The target was the YgiT-type zinc finger protein from Enterococcus.

Target sequence: MYCANCKKEMKDSTTKMEAPGKESTVEVVNIPSSICPNCEAQVVDSITAALVYKSAKKCKEATLDFDKLSGIGIMAGKLSK

Starting antibody Fv, with heavy chain (HC) and light chain (LC) each numbered sequentially: VH: EVQLVESGGGLVQPGKSLKLSCEASGFTFSSYPMHWVRQAPGRGLESVAYISPKGKNIKYADAVKGRFTVSRDNAKNLLFLQMNILKSEDTAMYYCARQSGPLFYWGQGTMVTVSS VL: DIQMTQSPSSLPASLGDRVTINCQASQDISLSLNWYQQKPGKAPKLLIYYADILNDGVPSRFSGSGSGRDSSFTISSLESEDIGSYYCQQLDSLPFTFGPGTKLEIK

The two are predicted to dock like this:
């Protein structure tokens, strides 16, 4: 994957996102992302991002670790196709 | 609670300039990308400008490139749209919007009328 | 820029009807699509994000589906408060462009 601005090959990384939870905002951590080594722009693929928001919507806790859900996220994207 | 209040709209003649402001409150302004979106009377929504949380990345709609400049002052929680060389087709309600992933939070808008 | 189209442009319907609005993108946008309702003189209200996730406080009669280039929005049983204009918005590539809108009217 290449950065849309810099045209540099992007590197694997993780990021965090805030999403609405069942009762309050949830911080979702350890989300797979790509980062540009030049401008530091981060990209989260739309299937992963949708899973973040779907998972957070059911969550009552303040923090949700995506890595503990990583099998569900990856398999959900592949199985639905 | 997210609040966005636009100001600076009004009646202006073609070829003149106008600067819009958006005051943000109820969230950490510097953490969120911001947008300007406009709507001509009786028409649909049209994206105008995007600015990243720290202002490093900016994108304009083709119709306003070279005429409009988006900027932000993160210390004052302000978003700006400098509109130069205004045309009658720029007549619209201008909305300030905060983006949080797919979630967009909107102000009530400020009206800009460009007329002779 | 990604071009968005909507159909129909105007939709007369009766209370209790099932209504469907379609949105098409000029390229694959995966699940990166929002649906908005707008009342005259008001800011747009986000109803559905990422194609099918219902925003908080939005009634369950609203739903969305689709991915790639084709998406749809459905009201299962039209109520009088649902009158207004509806817009899709792609979130795949900046600028995040909107469809031209669908005006929903009571017939």

All structures, and every gain, loss or lack of change described here, were computed rather than measured.

The first variant changed HC Ser100 to Tyr and HC Gly101 to Gln, and it ranked worse than the starting design. Both original CDR-H3 residues were small and only grazed target Tyr53. With the larger pair, the antibody could not be placed reliably on the target, so there were no new contacts to explain the loss. The starting design remained the reference.

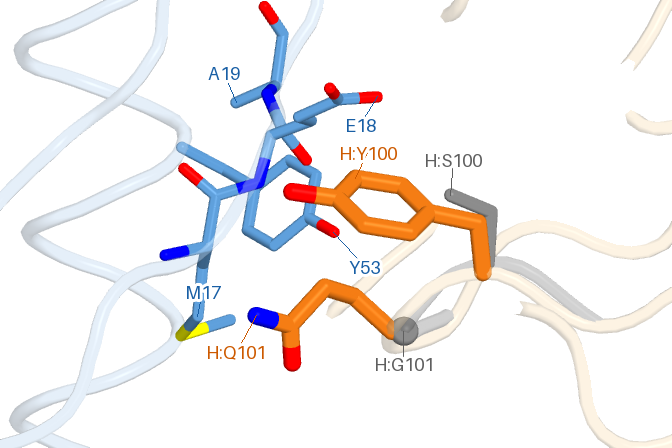
HC Ser100 to Tyr and Gly101 to Gln are overlaid on the earlier pose near target Met17, Glu18, Ala19 and Tyr53, with old side chains gray, new ones orange and target residues blue. The close-ups each come from a single predicted structure, whose polar contacts are dashed; a bond that most other predictions lack is treated as absent in the text.

Changing LC Leu31 to Ile made the modelled interaction stronger. In CDR-L1, leucine had rested against Ile47 of a target helix, and isoleucine kept that contact while also reaching target Ser46. The two are equally large and nonpolar, but isoleucine branches closer to the backbone, which may have suited the helix surface in this setting. This variant became the reference.

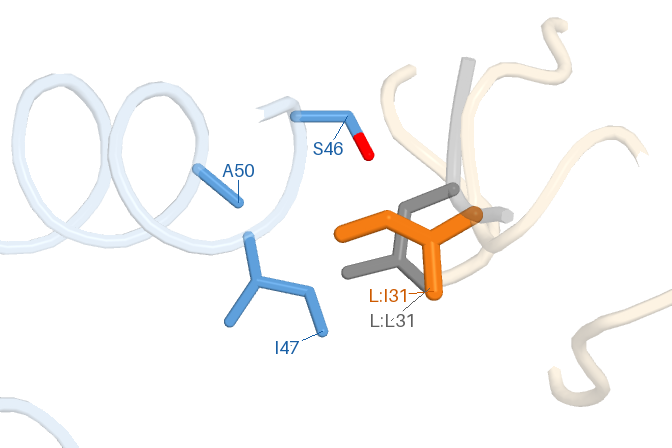
LC Leu31 to Ile is shown beside target Ser46, Ile47 and Ala50.

A variant combining LC Ser30 to Glu, Tyr49 to Trp, Asp52 to Trp and Ile53 to Trp ranked far worse. In the reference, LC Ser30 hydrogen-bonded to target Ser46, and framework residue LC Tyr49 lay against target Tyr53. In CDR-L2, LC Asp52 formed a salt bridge with target Lys54, while LC Ile53 touched target Ala50 and Lys54. The variant had no dependable pose. Tryptophan cannot form that salt bridge, and so many bulky rings may have crowded the helix, but no single mutation could be blamed. None was kept.

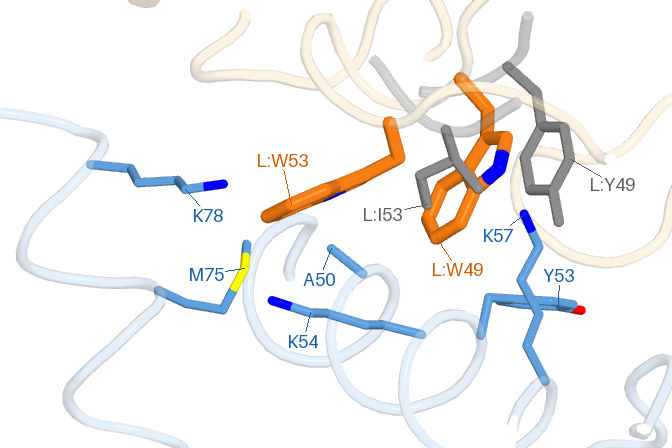
LC Ile53 to Trp and Tyr49 to Trp appear with target Ala50, Tyr53, Lys54 and Lys57.

On its own, HC Ser100 to Tyr was predicted to destabilize the complex. In this reference, the serine made a backbone hydrogen bond with target Tyr53, whereas the tyrosine variant's position was too uncertain to assign contacts. The ring was apparently not accommodated with the surrounding residues as they stood, and serine was retained.

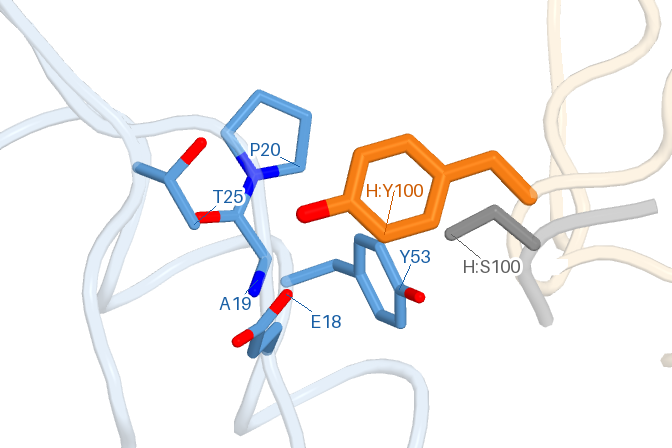
HC Ser100 to Tyr is drawn among target Glu18, Ala19, Pro20, Thr25 and Tyr53.

With LC Ser30 to Asn, Ile31 to Tyr, Ser32 to Ile and Asp56 to Glu, the modelled interaction became much weaker. The original CDR-L1 residues had met the helix around target Ser46 and Ile47, with LC Ser32 only brushing it. LC Asp56 had formed a salt bridge with target Lys57. No trustworthy arrangement emerged for the variant. Since glutamate preserved the charge, added bulk in CDR-L1 was a plausible cause, though it was not tested separately. The reference stood.

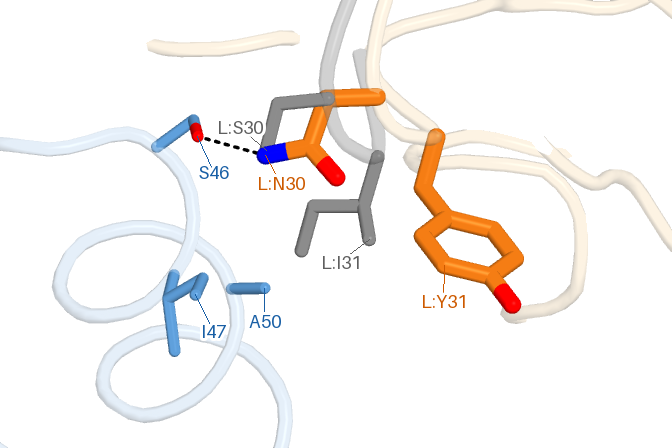
LC Ile31 to Tyr and Ser30 to Asn are shown near target Ser46, Ile47 and Ala50.

LC Leu54 to Asp left the ranking essentially unchanged. Both residues hydrogen-bonded to target Lys57 through the backbone, a contact that needs no particular side chain. That probably explained why swapping a hydrophobic group for a charged one mattered so little. The reference kept its leucine.

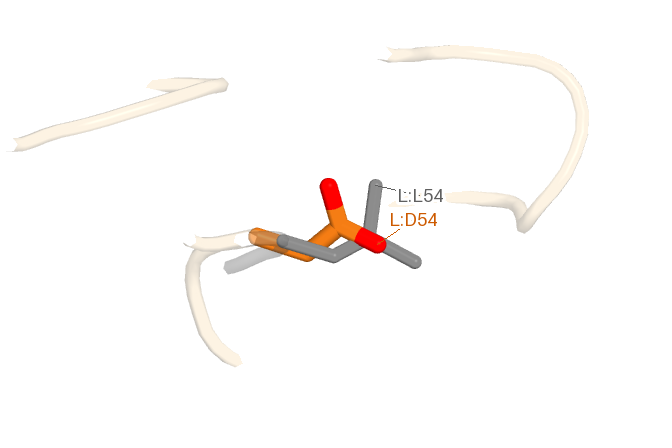
LC Leu54 to Asp is shown with no target residue close enough to be drawn.

Mutating LC Tyr50 to Met was predicted to destabilize the complex severely. This CDR-L2 tyrosine had covered target Ala49, Ala50 and Tyr53, and without it the pose became unreliable. Alanines leave a shallow patch on a helix, which a flat ring can cover while also meeting a neighbouring aromatic residue. Methionine is hydrophobic but narrow and flexible, and probably could not supply the same surface. Tyrosine stayed.

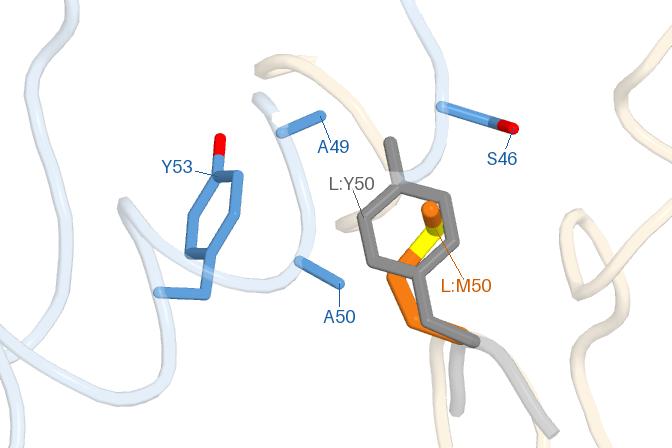
LC Tyr50 to Met appears against target Ser46, Ala49, Ala50 and Tyr53.

The pair LC Tyr50 to Thr and LC Ile53 to Tyr ranked far below the reference. The original residues had together spanned the helix from target Ala49 to Lys54, and the variant could not be docked with any certainty. A ring at LC position 53 did not make up for the one removed from position 50. This agreed with the methionine result, although the second mutation may have done harm of its own. Both were discarded.

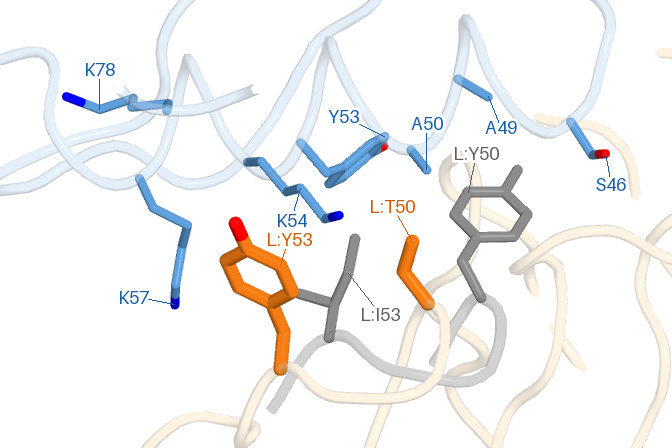
LC Tyr50 to Thr and Ile53 to Tyr are drawn with target Ala49, Ala50, Tyr53, Lys54 and Lys57.

In CDR-H3, HC Ser100 to Ala, Gly101 to Val, Pro102 to Val and Leu103 to Trp together greatly weakened the modelled interaction. All the original residues had been close to target Tyr53, with HC Pro102 nestled against it and HC Leu103 also touching target Pro20. The variant's placement was unresolved. Glycine and proline strongly influence loop shape, so losing both may have rearranged the loop, and tryptophan may have been too large. The reference did not change.

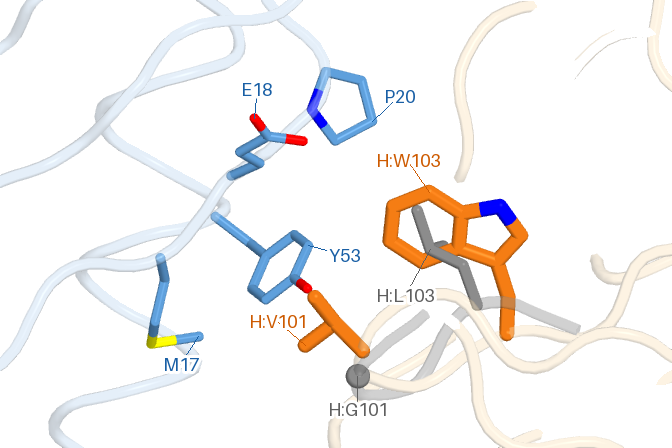
HC Gly101 to Val and Leu103 to Trp are overlaid on the earlier pose beside target Met17, Glu18, Pro20 and Tyr53.

A steep drop in rank followed LC Ser30 to Trp, Ile31 to Met, Ser32 to His and Ile53 to Phe. The mutations altered residues that had faced both target Ser46 and Ile47 and, farther along the helix, target Ala50 and Lys54. No credible pose was obtained. Rings had replaced compact side chains in both CDR-L1 and CDR-L2, making crowding a reasonable but unconfirmed explanation. The variant was set aside.

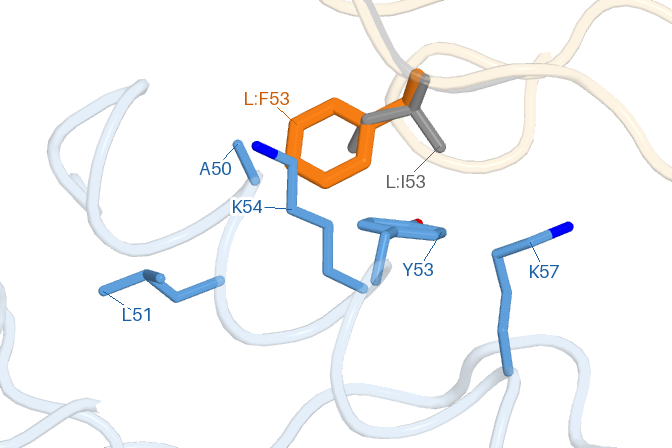
LC Ile53 to Phe is overlaid on the earlier pose near target Ala50, Leu51, Tyr53, Lys54 and Lys57.

LC Leu54 to Asp together with LC Leu94 to Lys was predicted to stabilize the complex. LC Asp54 kept the backbone hydrogen bond to target Lys57, while position 94 in CDR-L3 had no lasting target contact as either residue. The hydrogen bond from LC Ser30 to target Ser46 disappeared. Because the aspartate alone had been neutral, the gain seemed to need the lysine, by itself or in combination, but the contacts did not explain it. Both mutations entered the reference.

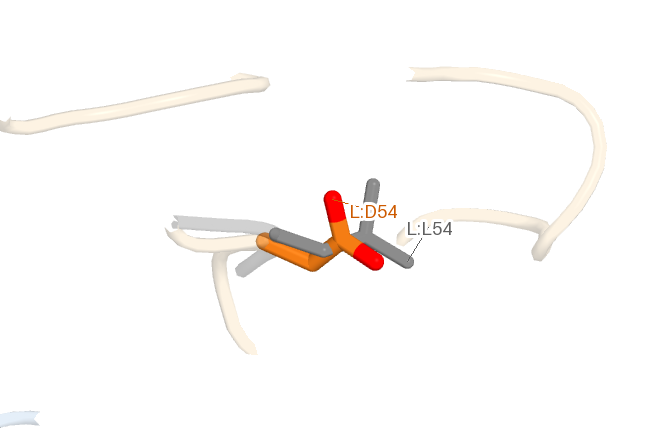
LC Leu54 to Asp is displayed without target residues, as none lies close enough.

LC Ile53 to Thr made the modelled interaction far weaker. The isoleucine had been lodged against target Ala50, Lys54 and Lys57, and the threonine variant had no well-defined pose. Threonine has the same branching but is smaller and polar. Lysine side chains have long nonpolar stems, so the loss probably reflected poorer hydrophobic contact with those stems and the alanine. Isoleucine was kept.

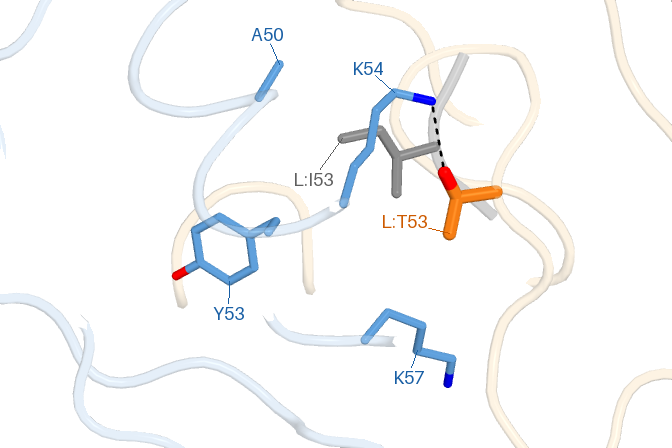
LC Ile53 to Thr is shown among target Ala50, Tyr53, Lys54 and Lys57.

Another variant carried HC Leu103 to Tyr with LC Asp54 to Leu, Asp92 to Tyr and Lys94 to Leu, and ranked worse. HC Tyr103 touched target Pro20 and Tyr53 just as leucine had. LC position 54 kept its backbone bond, and LC positions 92 and 94 still made no consistent target contact. The contacts thus offered no explanation. The variant had also reversed the previously favorable pair, so the loss could not be assigned to either tyrosine. It was not carried forward.

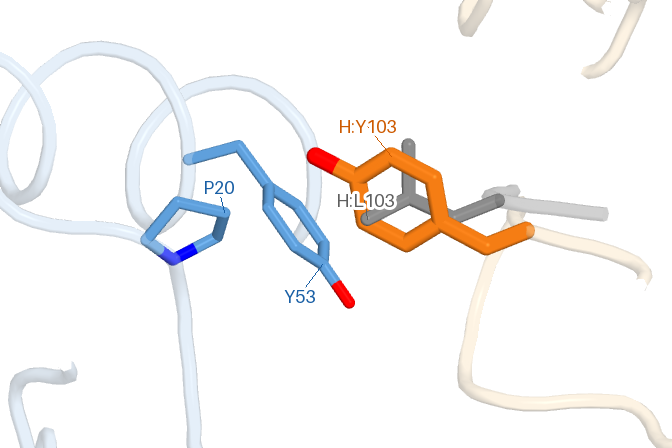
HC Leu103 to Tyr appears beside target Pro20 and Tyr53.

Replacing LC Asp54 with Gly had no appreciable effect on the modelled interaction. The backbone hydrogen bond to target Lys57 survived even without a side chain, and the bond between LC Ser30 and target Ser46 returned. Leucine, aspartate and glycine had now all supported the same backbone contact. Aspartate remained in the reference.

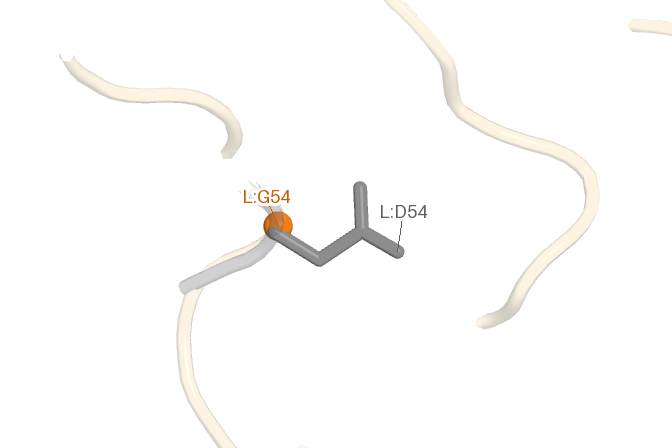
LC Asp54 to Gly is shown, with no target residue near enough to include.

The combination of LC Ile31 to Leu, Ser32 to Gly, Asp54 to Leu and Lys94 to Leu was predicted to destabilize the complex. LC Leu31 touched target Ile47 and met target Ser46 through a backbone hydrogen bond in place of isoleucine's nonpolar contact. LC Gly32 skimmed target Ser46 as serine had, LC Ser30 regained its hydrogen bond, and contacts at LC positions 54 and 94 were unchanged. The extra hydrogen bonds did not bring a better rank, perhaps because the variant undid both earlier gains. The reference was retained.

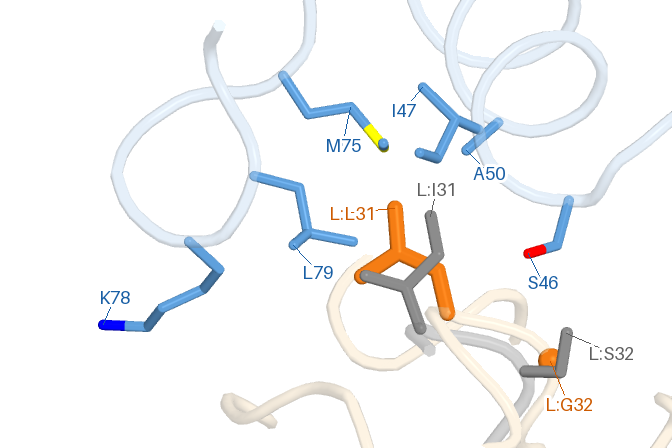
LC Ile31 to Leu and Ser32 to Gly are drawn near target Ser46, Ile47 and Ala50.

HC Ser100 to Tyr, Gly101 to Gln and Leu103 to Phe, combined with LC Ile31 to Leu, strengthened the modelled interaction. Where serine and glycine had only grazed target Tyr53, the new residues reached a target strand. HC Tyr100 lay against target Glu18 and hydrogen-bonded to its backbone, and HC Gln101 touched target Met17. HC Phe103 kept the contacts with target Pro20 and Tyr53. LC Leu31 touched only target Ile47, but LC Tyr50 and Ser30 both picked up target Ser46.

The same HC Tyr100 and Gln101 pair had ranked worse in the starting design, so its effect appeared to depend on context. HC Phe103 may have helped seat the loop, although the reference had also acquired LC Asp54 and Lys94, and no variant separated these influences. The whole set passed into the reference.

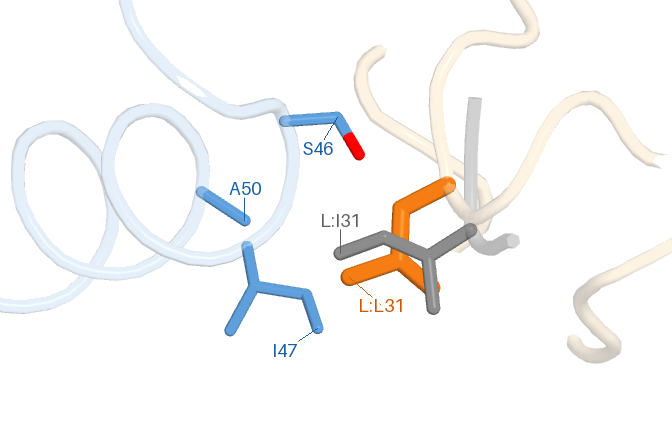
LC Ile31 to Leu is shown next to target Ser46, Ile47 and Ala50.

A variant with HC Phe104 to Asp and LC Ser30 to Gly, Leu91 to Ile and Asp92 to Lys ranked better. LC Gly30 gave up the hydrogen bond to target Ser46 and only brushed it, while the other mutated positions had no stable target contact before or after. Elsewhere, HC Tyr32 gained a hydrogen bond to target Glu18, HC Gln101 traded target Met17 for a backbone hydrogen bond with target Tyr53, and HC Pro102 reached target Pro20. HC Phe103 lost contact with target Tyr53, and HC Asn57 lost its hydrogen bond to target Asn5. This suggested an indirect resettling of the heavy-chain loops, which could not be credited to any one mutation. All were kept.

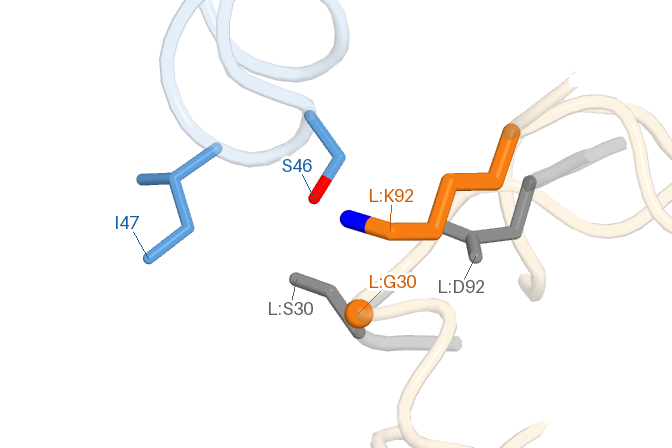
LC Ser30 to Gly and Asp92 to Lys appear with target Ser46 and Ile47.

That last variant was the best overall, ranking far better than the starting design and having a confidently predicted interface.

Final sequence: VH: EVQLVESGGGLVQPGKSLKLSCEASGFTFSSYPMHWVRQAPGRGLESVAYISPKGKNIKYADAVKGRFTVSRDNAKNLLFLQMNILKSEDTAMYYCARQYQPFDYWGQGTMVTVSS VL: DIQMTQSPSSLPASLGDRVTINCQASQDIGLSLNWYQQKPGKAPKLLIYYADIDNDGVPSRFSGSGSGRDSSFTISSLESEDIGSYYCQQIKSKPFTFGPGTKLEIK

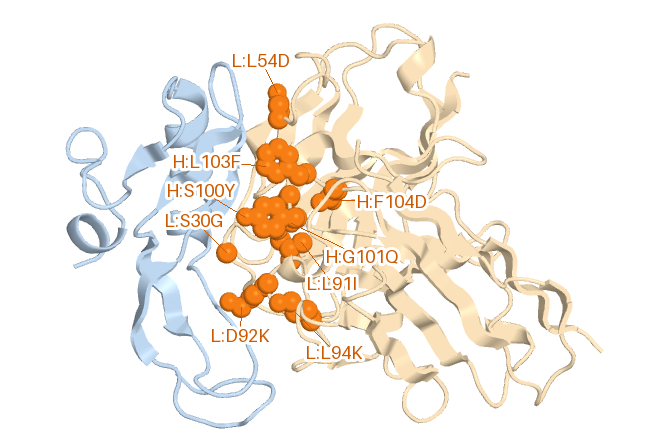
The whole final complex is shown with the target pale blue, the binder pale orange and side chains that differ from the start as orange spheres.

The predictions favored a close light-chain fit along the target helix from Ser46 to Lys57. The clearest needs were an aromatic ring at LC Tyr50, over target Ala49 and Tyr53, and a branched hydrophobic side chain at LC Ile53, against target Lys54. LC Tyr49 beside target Tyr53 and the salt bridge from LC Asp52 to target Lys54 also persisted, though neither was tested alone. Leucine or isoleucine served at LC position 31, against target Ile47. LC position 54 reached target Lys57 through its backbone and tolerated very different side chains, and the LC Ser30 hydrogen bond was dispensable.

On the heavy chain, the favored design placed the rings of HC Tyr100, Pro102 and Phe103 along target Glu18 to Pro20, with HC Gln101 and Pro102 meeting target Tyr53. HC Tyr32 added a hydrogen bond to target Glu18. In CDR-H2, the unmutated polar residues HC Ser52, Lys54, Lys56 and Asn57 met the target loops at Asn5, Cys39 and Glu40. The predictions went against removing the LC Tyr50 ring, making LC Ile53 smaller and polar, loading CDR-L1 or CDR-L2 with several bulky residues, and introducing HC Tyr100 without the accompanying mutations.